Client: The target is replication factor A protein 3 from Cafeteria roenbergensis: MAASGASSGDAAMPAVPRVNGAMLAGHQGKLVTLVGKITSVSGSTLTLEASDSESVTVHLLSDSALASGERPTDFVEIIGMVAEDGSVREQLAAFLPTGGTPFDLATYNEVVCLAADKFAPLFRD

The starting minibinder is: MSRKEEEEKIVEELRKELKELIEELKKIEEMSDESSEDKIKALIKLMKKANKYISRAIRFANIFNDEEIYDLFQAFFQLYMQAQKIFLEVMRKQ

Computed backbone of the complex, before any changes:
């Protein structure tokens, strides 16, 4: 048995949950974090292959980091609000540090699933 | 506080927290896999802390358009992924 020795005072803000595409329906109206691969860009709309291979529509901000200039990789992190139609409205985004190799979405997804199910109490706060 | 001073304070905070998390992960890696409950809990706690700083680093990188803050985001994210890998390795030994 571990004694609770650490004060975990929340210095900043609650964590935004990391989800995959299948989980979006359960998070309508809430902020989520998505990691995935850009599959297409059309105007202010981006299609993302989420970590579970589900296709997700993302509505980009006009000044989105994902819409500017050169695209160093197809892999991105998006923090955004889930709309009723299952799309995500970007609040923040960044390109992942892939170093020229594909990001391992399957491994990432495995932890997303464990955090949402088996270990949810420990991840939730 | 001026914008430049605010940015410098944020960068120093992020550098300090990154160093602490790297050291924490090294200590967790040294824990026995056979007493896996404590190791798993420590890894989850570390991943949650790293997630907080990932989100902060993205926000401030966008605000200040600063290469160092973006590099710190990348370092926190890579640390998070390293912790995930170890977490899964421990889980698979169960």
């Amino acid at each position: 048995m571990a004694a609770s020795g650490a004060s975990s005072g929340d210095a900043a803000m609650p964590a935004v949950p990391r989800v995959n595409g299948a989980m979006l329906a359960g998070h309508q109206g809430k902020l989520v974090t998505l990691v995935g691969k850009i599959t297409s860009v059309s105007g202010s709309t981006l299609t993302l292959e989420a970590s579970d291979s589900e296709s997700v529509t993302v509505h980009l901000l006009s000044d989105s980091a994902l819409a500017s200039g050169e695209r160093p990789t197809d892999f991105v992190e998006i923090i955004g609000m889930v709309a009723e139609d299952g799309s995500v409205r970007e609040q923040l985004a960044a390109f992942l540090p892939t170093g020229g190799t594909p990001f391992d979405l399957a491994t990432y997804n495995e932890v997303v699933c464990l955090a949402a199910d088996k270990f949810a109490p420990l991840f939730r706060d | 506080m001026s914008r430049k001073e605010e940015e410098e304070k944020i960068v120093e905070e992020l550098r300090k927290e990154l160093k602490e998390l790297i050291e924490e992960l090294k200590k967790i890696e040294e824990m026995s896999d056979e007493s896996s409950e404590d190791k798993i809990k420590a890894l989850i706690k570390l991943m949650k802390k790293a997630n907080k700083y990932i989100s902060r680093a993205i926000r401030f990188a966008n605000i200040f358009n600063d290469e160092e803050i973006y590099d710190l985001f990348q370092a926190f994210f890579q640390l998070y992924m390293q912790a995930q890998k170890i977490f899964l390795e421990v889980m698979r030994k169960q």

Consultant: However plausible they seem, the structures and binding effects here are all predictions, not measurements.

Client: Does I44F+K52Y compromise binding relative to the starting design?

Consultant: Yes, predicted binding suffers badly. In binder helix 2, Phe44 meets target Phe119, Leu122 and Phe123 as isoleucine did, and Tyr52 reaches target Met13. But binder Met47 and Lys48 lose their hold on target Phe123, and Lys48 its hydrogen bond to the target's Leu122 backbone. The bulkier Phe44 may crowd this patch, though either replacement could be responsible. The starting design remains our template.

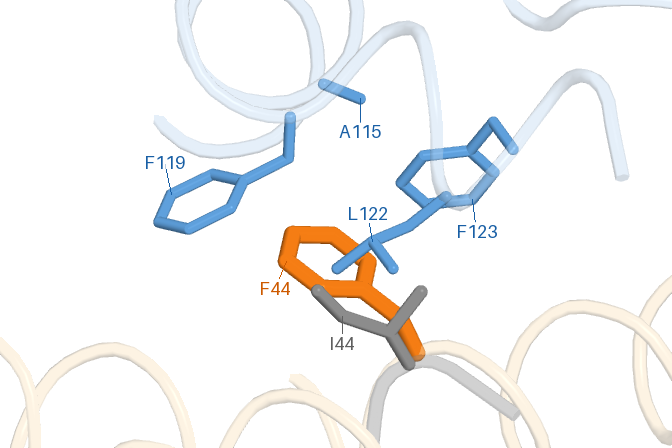
I44F beside target Phe119, Leu122 and Phe123, with the old side chain gray, the new one orange and target residues blue. Each close-up shows one of several predicted models, with close polar atoms joined by dashes; the text counts only contacts that most of the models share.

Client: Would you expect K52A+S55T to destabilise the complex?

Consultant: No, stability likely stays the same. Binder Lys52 only grazes target Ala11, so alanine sacrifices little. Binder Thr55 rests more fully against target Ile79 than serine did, without evident benefit.

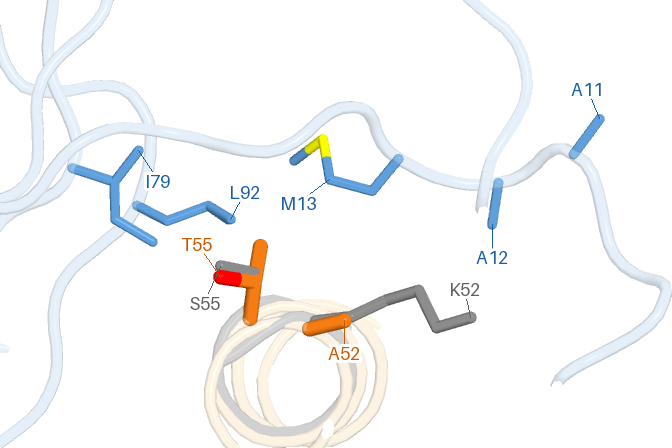
K52A+S55T near target Ala11, Met13, Ile79 and Leu92.

Client: Does Y80F+F87Y strengthen the binder's hold?

Consultant: No, predicted binding gets far weaker. In the template's helix 3, Tyr80 lies against target Arg18, and Phe87 against target Val111, Leu114 and Phe119. The mutant removes a hydroxyl beside a charged group and adds one in a greasy patch. Either could hurt, but it cannot be placed reliably on the target, so its contacts are unknown.

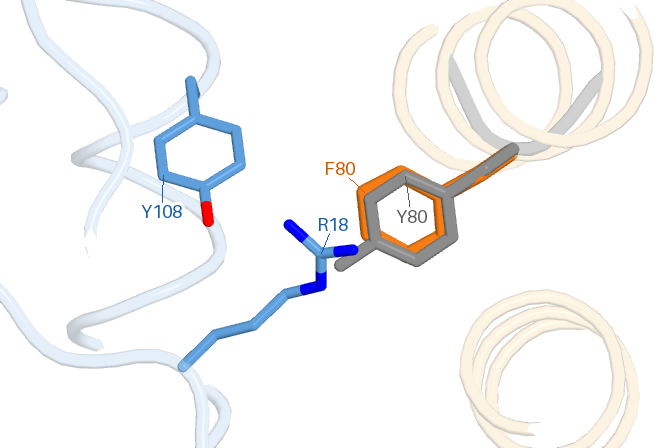
Y80F, overlaid on the template's pose, with target Arg18 and Tyr108.

Client: I'm tempted to drop D38V. Would I miss a better binder?

Consultant: No, it is expected to bind about the same. Neither side chain makes lasting contact with the target from this helix 2 position.

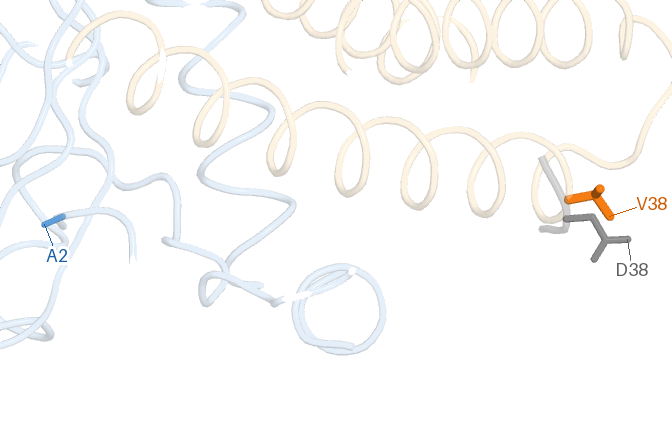
D38V with target Ala2.

Client: Does F77L+Y80W compromise binding?

Consultant: Yes, severely, in the prediction. Binder Phe77 sits against target Leu96, Pro97 and Phe103, whereas the smaller leucine merely brushes the first two. At binder position 80, tryptophan leaves target Arg18 for Tyr108 and Val111. Lost aromatic packing and the lost arginine contact are both plausible causes.

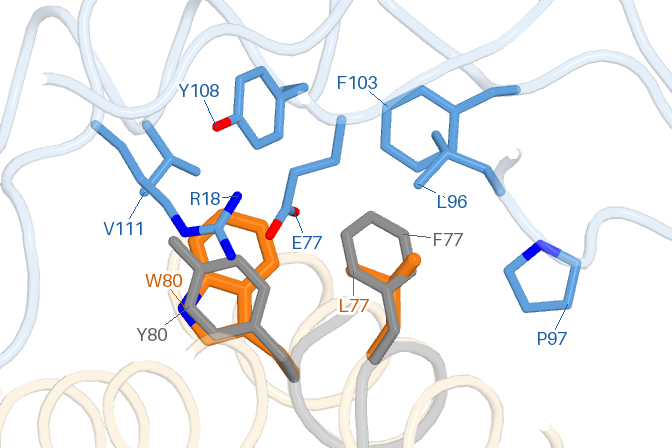
F77L+Y80W among target Arg18, Leu96, Pro97, Phe103, Tyr108 and Val111.

Client: Would K52R+F87K destabilise the complex?

Consultant: Yes, it is likely destabilised. Binder Arg52 finds no steady partner, while Lys87 gives up phenylalanine's hydrophobic contacts and only skims target Leu114. Some packing on target Phe123 and Arg18 also goes. A charge probably suits that nonpolar patch poorly, though this mutant doesn't isolate it.

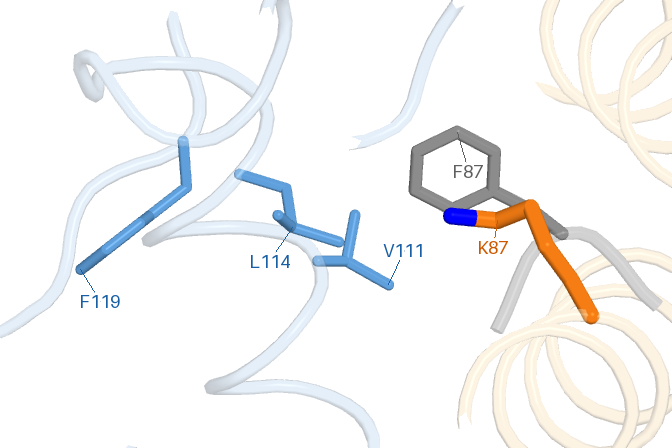
F87K beside target Val111, Leu114 and Phe119.

Client: Does K52T strengthen binding?

Consultant: No, computed binding stays roughly where it was. The binder just trades a glancing contact with target Ala11 for one with Pro14.

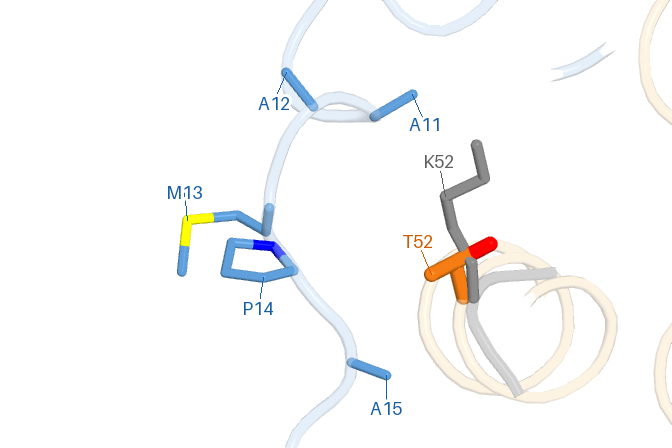
K52T alongside target Ala11 through Ala15.

Client: Would dropping Y70L mean missing a better binder?

Consultant: No, predicted binding is about equal. Binder Tyr70, in helix 3, hydrogen-bonds to the backbone of target Phe95, while leucine makes no steady contact. That bond seems dispensable, or is offset as binder Phe77 picks up target Val35.

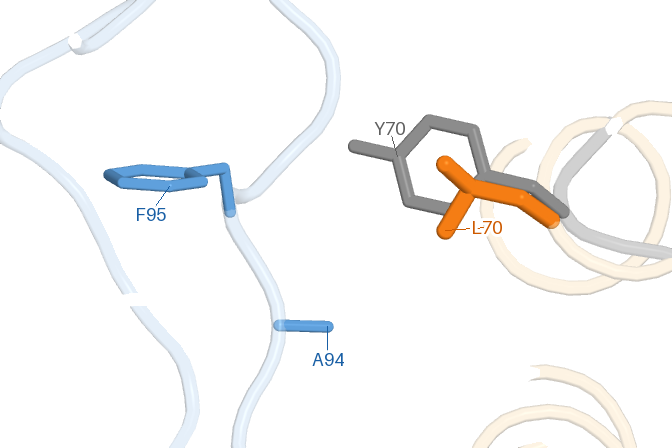
Y70L near target Ala94 and Phe95.

Client: Does M91Y compromise binding relative to the template?

Consultant: No, it's a predicted improvement, and this mutant becomes the template. Near the end of helix 3, binder Met91 touches target Lys118 and Phe119. Tyrosine keeps both and adds target Leu114. A ring can lie well against such side chains, though the extra contact need not be the cause.

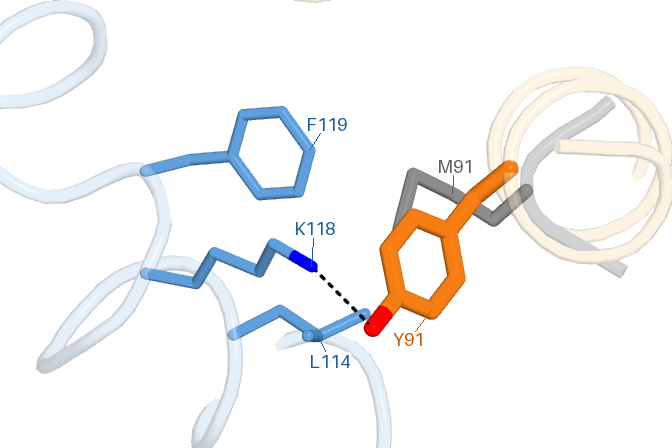
M91Y with target Leu114, Lys118 and Phe119.

Client: Would you expect N62H to destabilise the complex?

Consultant: No, stability is likely unchanged. In helix 2, binder Asn62 grazes target Ala65, Leu92 and Ala93. Histidine settles against Leu92, apparently adding too little to matter.

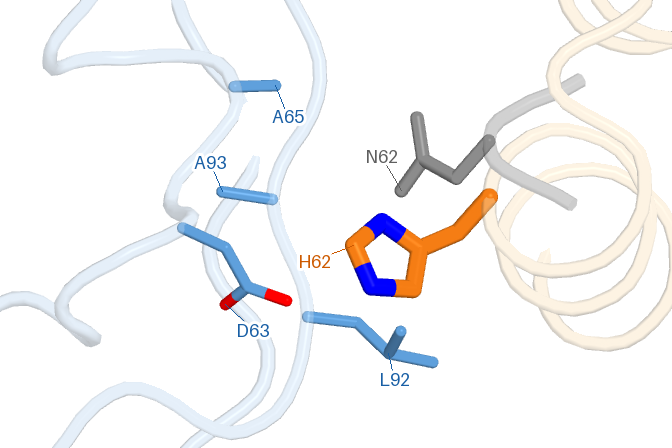
N62H near target Ala65, Leu92 and Ala93.

Client: Does Y91H tighten the binder's grip?

Consultant: No, modelled binding holds about level. Histidine keeps tyrosine's contacts with target Leu114, Lys118 and Phe119, so a smaller, more polar ring seems acceptable.

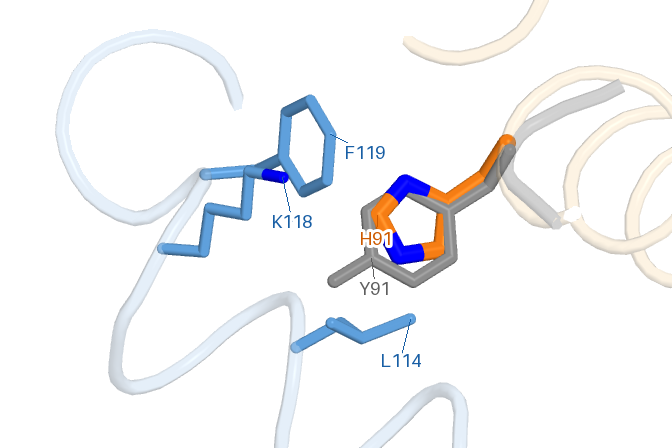
Y91H with target Leu114, Lys118 and Phe119.

Client: If I leave I58L off the panel, do I lose a better binder?

Consultant: No, expected binding is similar. From helix 2, binder Ile58 touches target Glu77, Leu92 and Ala94, while leucine touches Leu92 and Ala93. These target strands appear to accept either aliphatic shape.

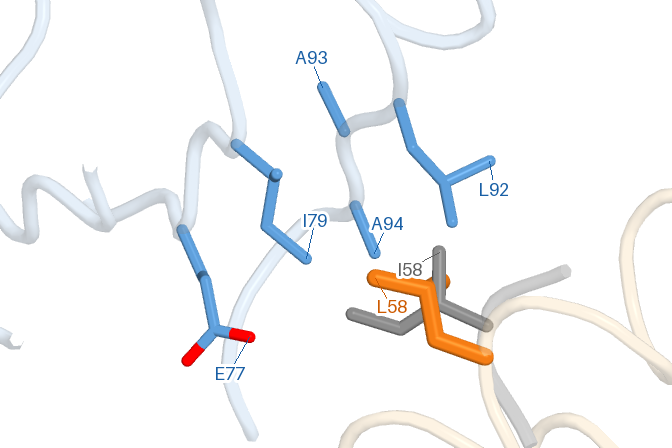
I58L against target Glu77, Leu92, Ala93 and Ala94.

Client: Does Y91L compromise binding?

Consultant: No, it is predicted to match the template. Leucine retains only target Phe119, so neither a ring nor the contact with target Leu114 seems essential, and the contacts don't explain why methionine fares worse. The template keeps Tyr91.

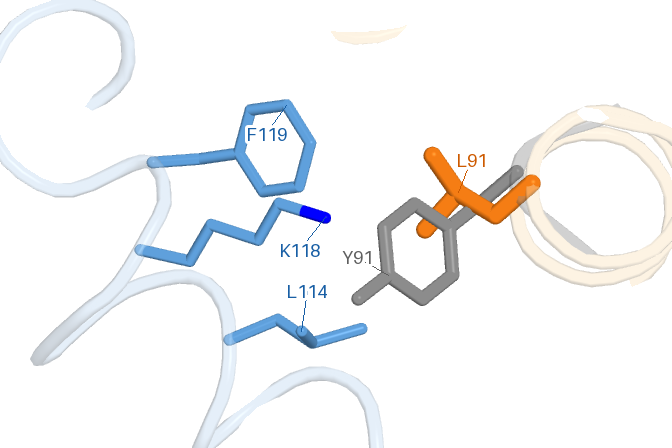
Y91L with target Leu114, Lys118 and Phe119.

Client: Would you expect I44V+M47I to destabilise the complex?

Consultant: No, it is likely stabilised, and both replacements join the template. Binder Val44 keeps target Leu122 and Phe123 but lets go of Phe119, and binder Ile47 has much less contact with Phe123 than methionine had. Binder Lys48 shifts its hydrogen bonding from the target backbone at Phe123 and Asp125 to Arg124, while binder Ile58 and Asn62 gain target Ala93 and Leu92, respectively. Shorter side chains may let helix 2 seat better, but neither replacement can take sole credit.

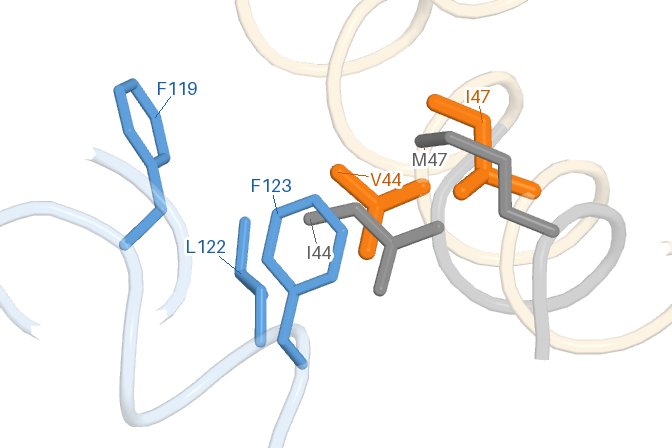
I44V+M47I beside target Phe119, Leu122 and Phe123.

Client: Does R56N+F73W strengthen the hold on the target?

Consultant: No, predicted binding falls sharply. Replacing binder Arg56 removes a salt bridge to target Asp10. In binder helix 3, Trp73 keeps phenylalanine's contacts with target Glu77, Ala94 and Leu96 and adds Phe95 and Pro97. Yet hydrogen bonds from binder Gln74 to target Phe95 and from binder Tyr80 to target Arg18 vanish. The lost charge pair, an oversized ring or both may be responsible.

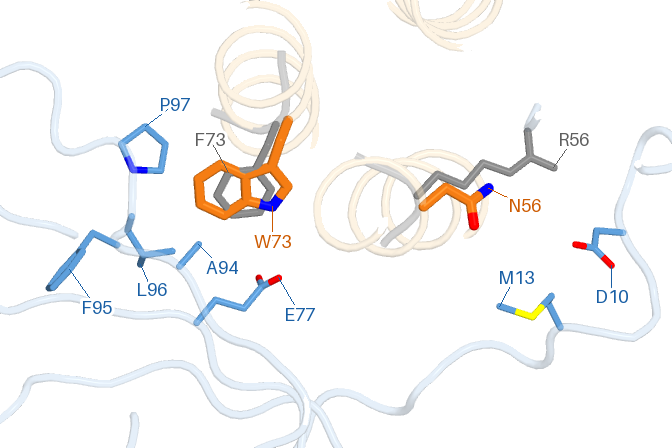
R56N+F73W with target Asp10, Glu77 and Ala94 through Pro97.

Client: I'm inclined to skip K9I. Would I overlook a better binder?

Consultant: No, computed binding hardly moves. This position is in binder helix 1, where neither residue engages the target.

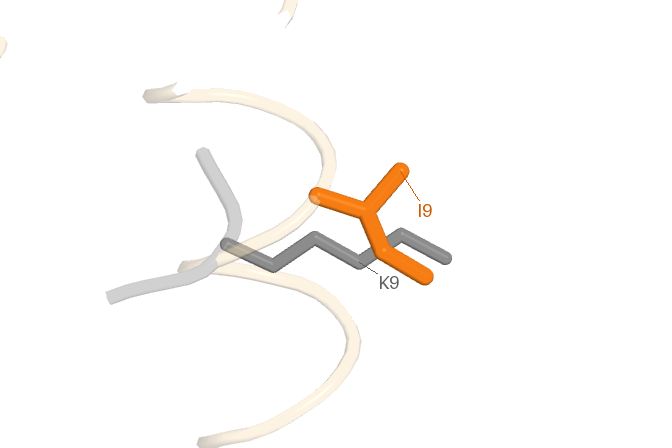
K9I, with no target residue close enough to draw.

Client: Does F73M compromise binding?

Consultant: Yes, the predicted loss is large. Binder Phe73 presses against target Glu77, Ala94 and Leu96, while methionine only brushes Ala94 and Phe95. As the sole replacement, it suggests that a flexible chain cannot stand in for the flat ring here.

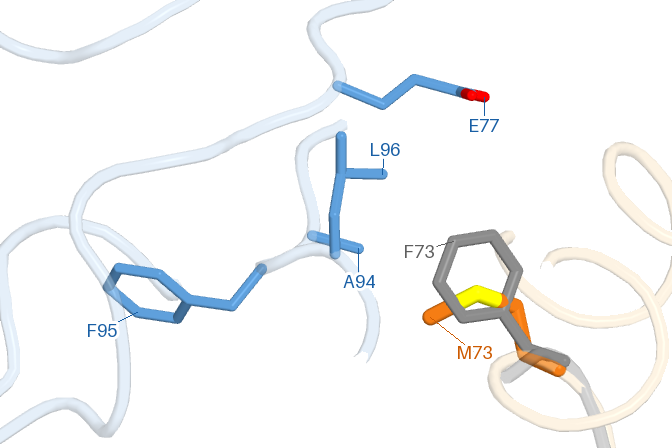
F73M near target Glu77, Ala94, Phe95 and Leu96.

Client: Would E6R destabilise the complex?

Consultant: No, stability likely stays the same. The charge reversal lies in binder helix 1, with no lasting target contact before or after.

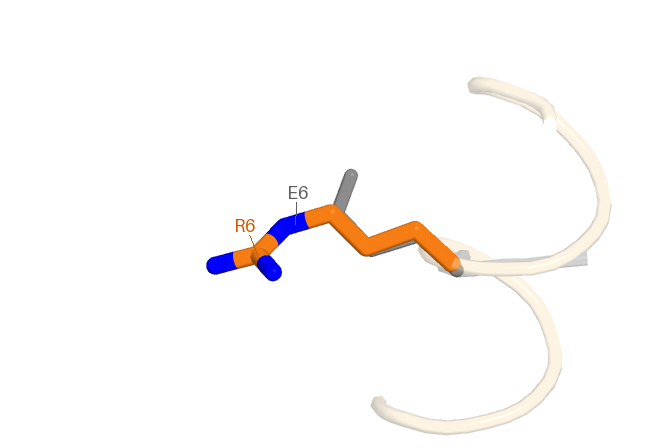
E6R, with no target residue near enough to show.

Client: Which design comes out best overall?

Consultant: The template carrying I44V+M47I+M91Y, which is predicted to bind better than the start, with a confidently modelled interface: MSRKEEEEKIVEELRKELKELIEELKKIEEMSDESSEDKIKALVKLIKKANKYISRAIRFANIFNDEEIYDLFQAFFQLYMQAQKIFLEVYRKQ

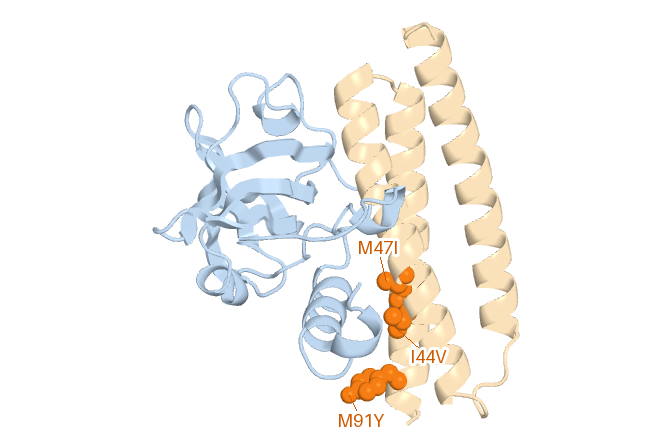
The whole final complex, with the target pale blue, the binder pale orange and the side chains of I44V+M47I+M91Y as orange spheres.

Client: What does this target want from a binder?

Consultant: The predictions favor a largely hydrophobic face on helices 2 and 3. Binder Phe73 has the clearest case for a ring, over target Ala94 and Leu96. Paired replacements also argue for keeping binder Phe77 on target Pro97 and Phe103, Tyr80 on target Arg18, and Phe87 on target Leu114 and Phe119. Compact Val44 and Ile47 are favored together near target Phe123. Binder position 91 takes tyrosine, histidine or leucine, and position 58 isoleucine or leucine. Around this core, binder Lys48 and Gln74 hydrogen-bond to the target backbone and Asn51 to target Arg18, while binder Arg56 and Arg92 pair with target Asp10 and Glu110.

The predictions disfavor methionine at binder position 73 and, with less certain blame, extra bulk at 44, 73 or 80, a smaller residue at 77, polarity at 87 and loss of Arg56. Replacements in helix 1 or at loosely engaged positions such as 38 and 52 are expected to offer little.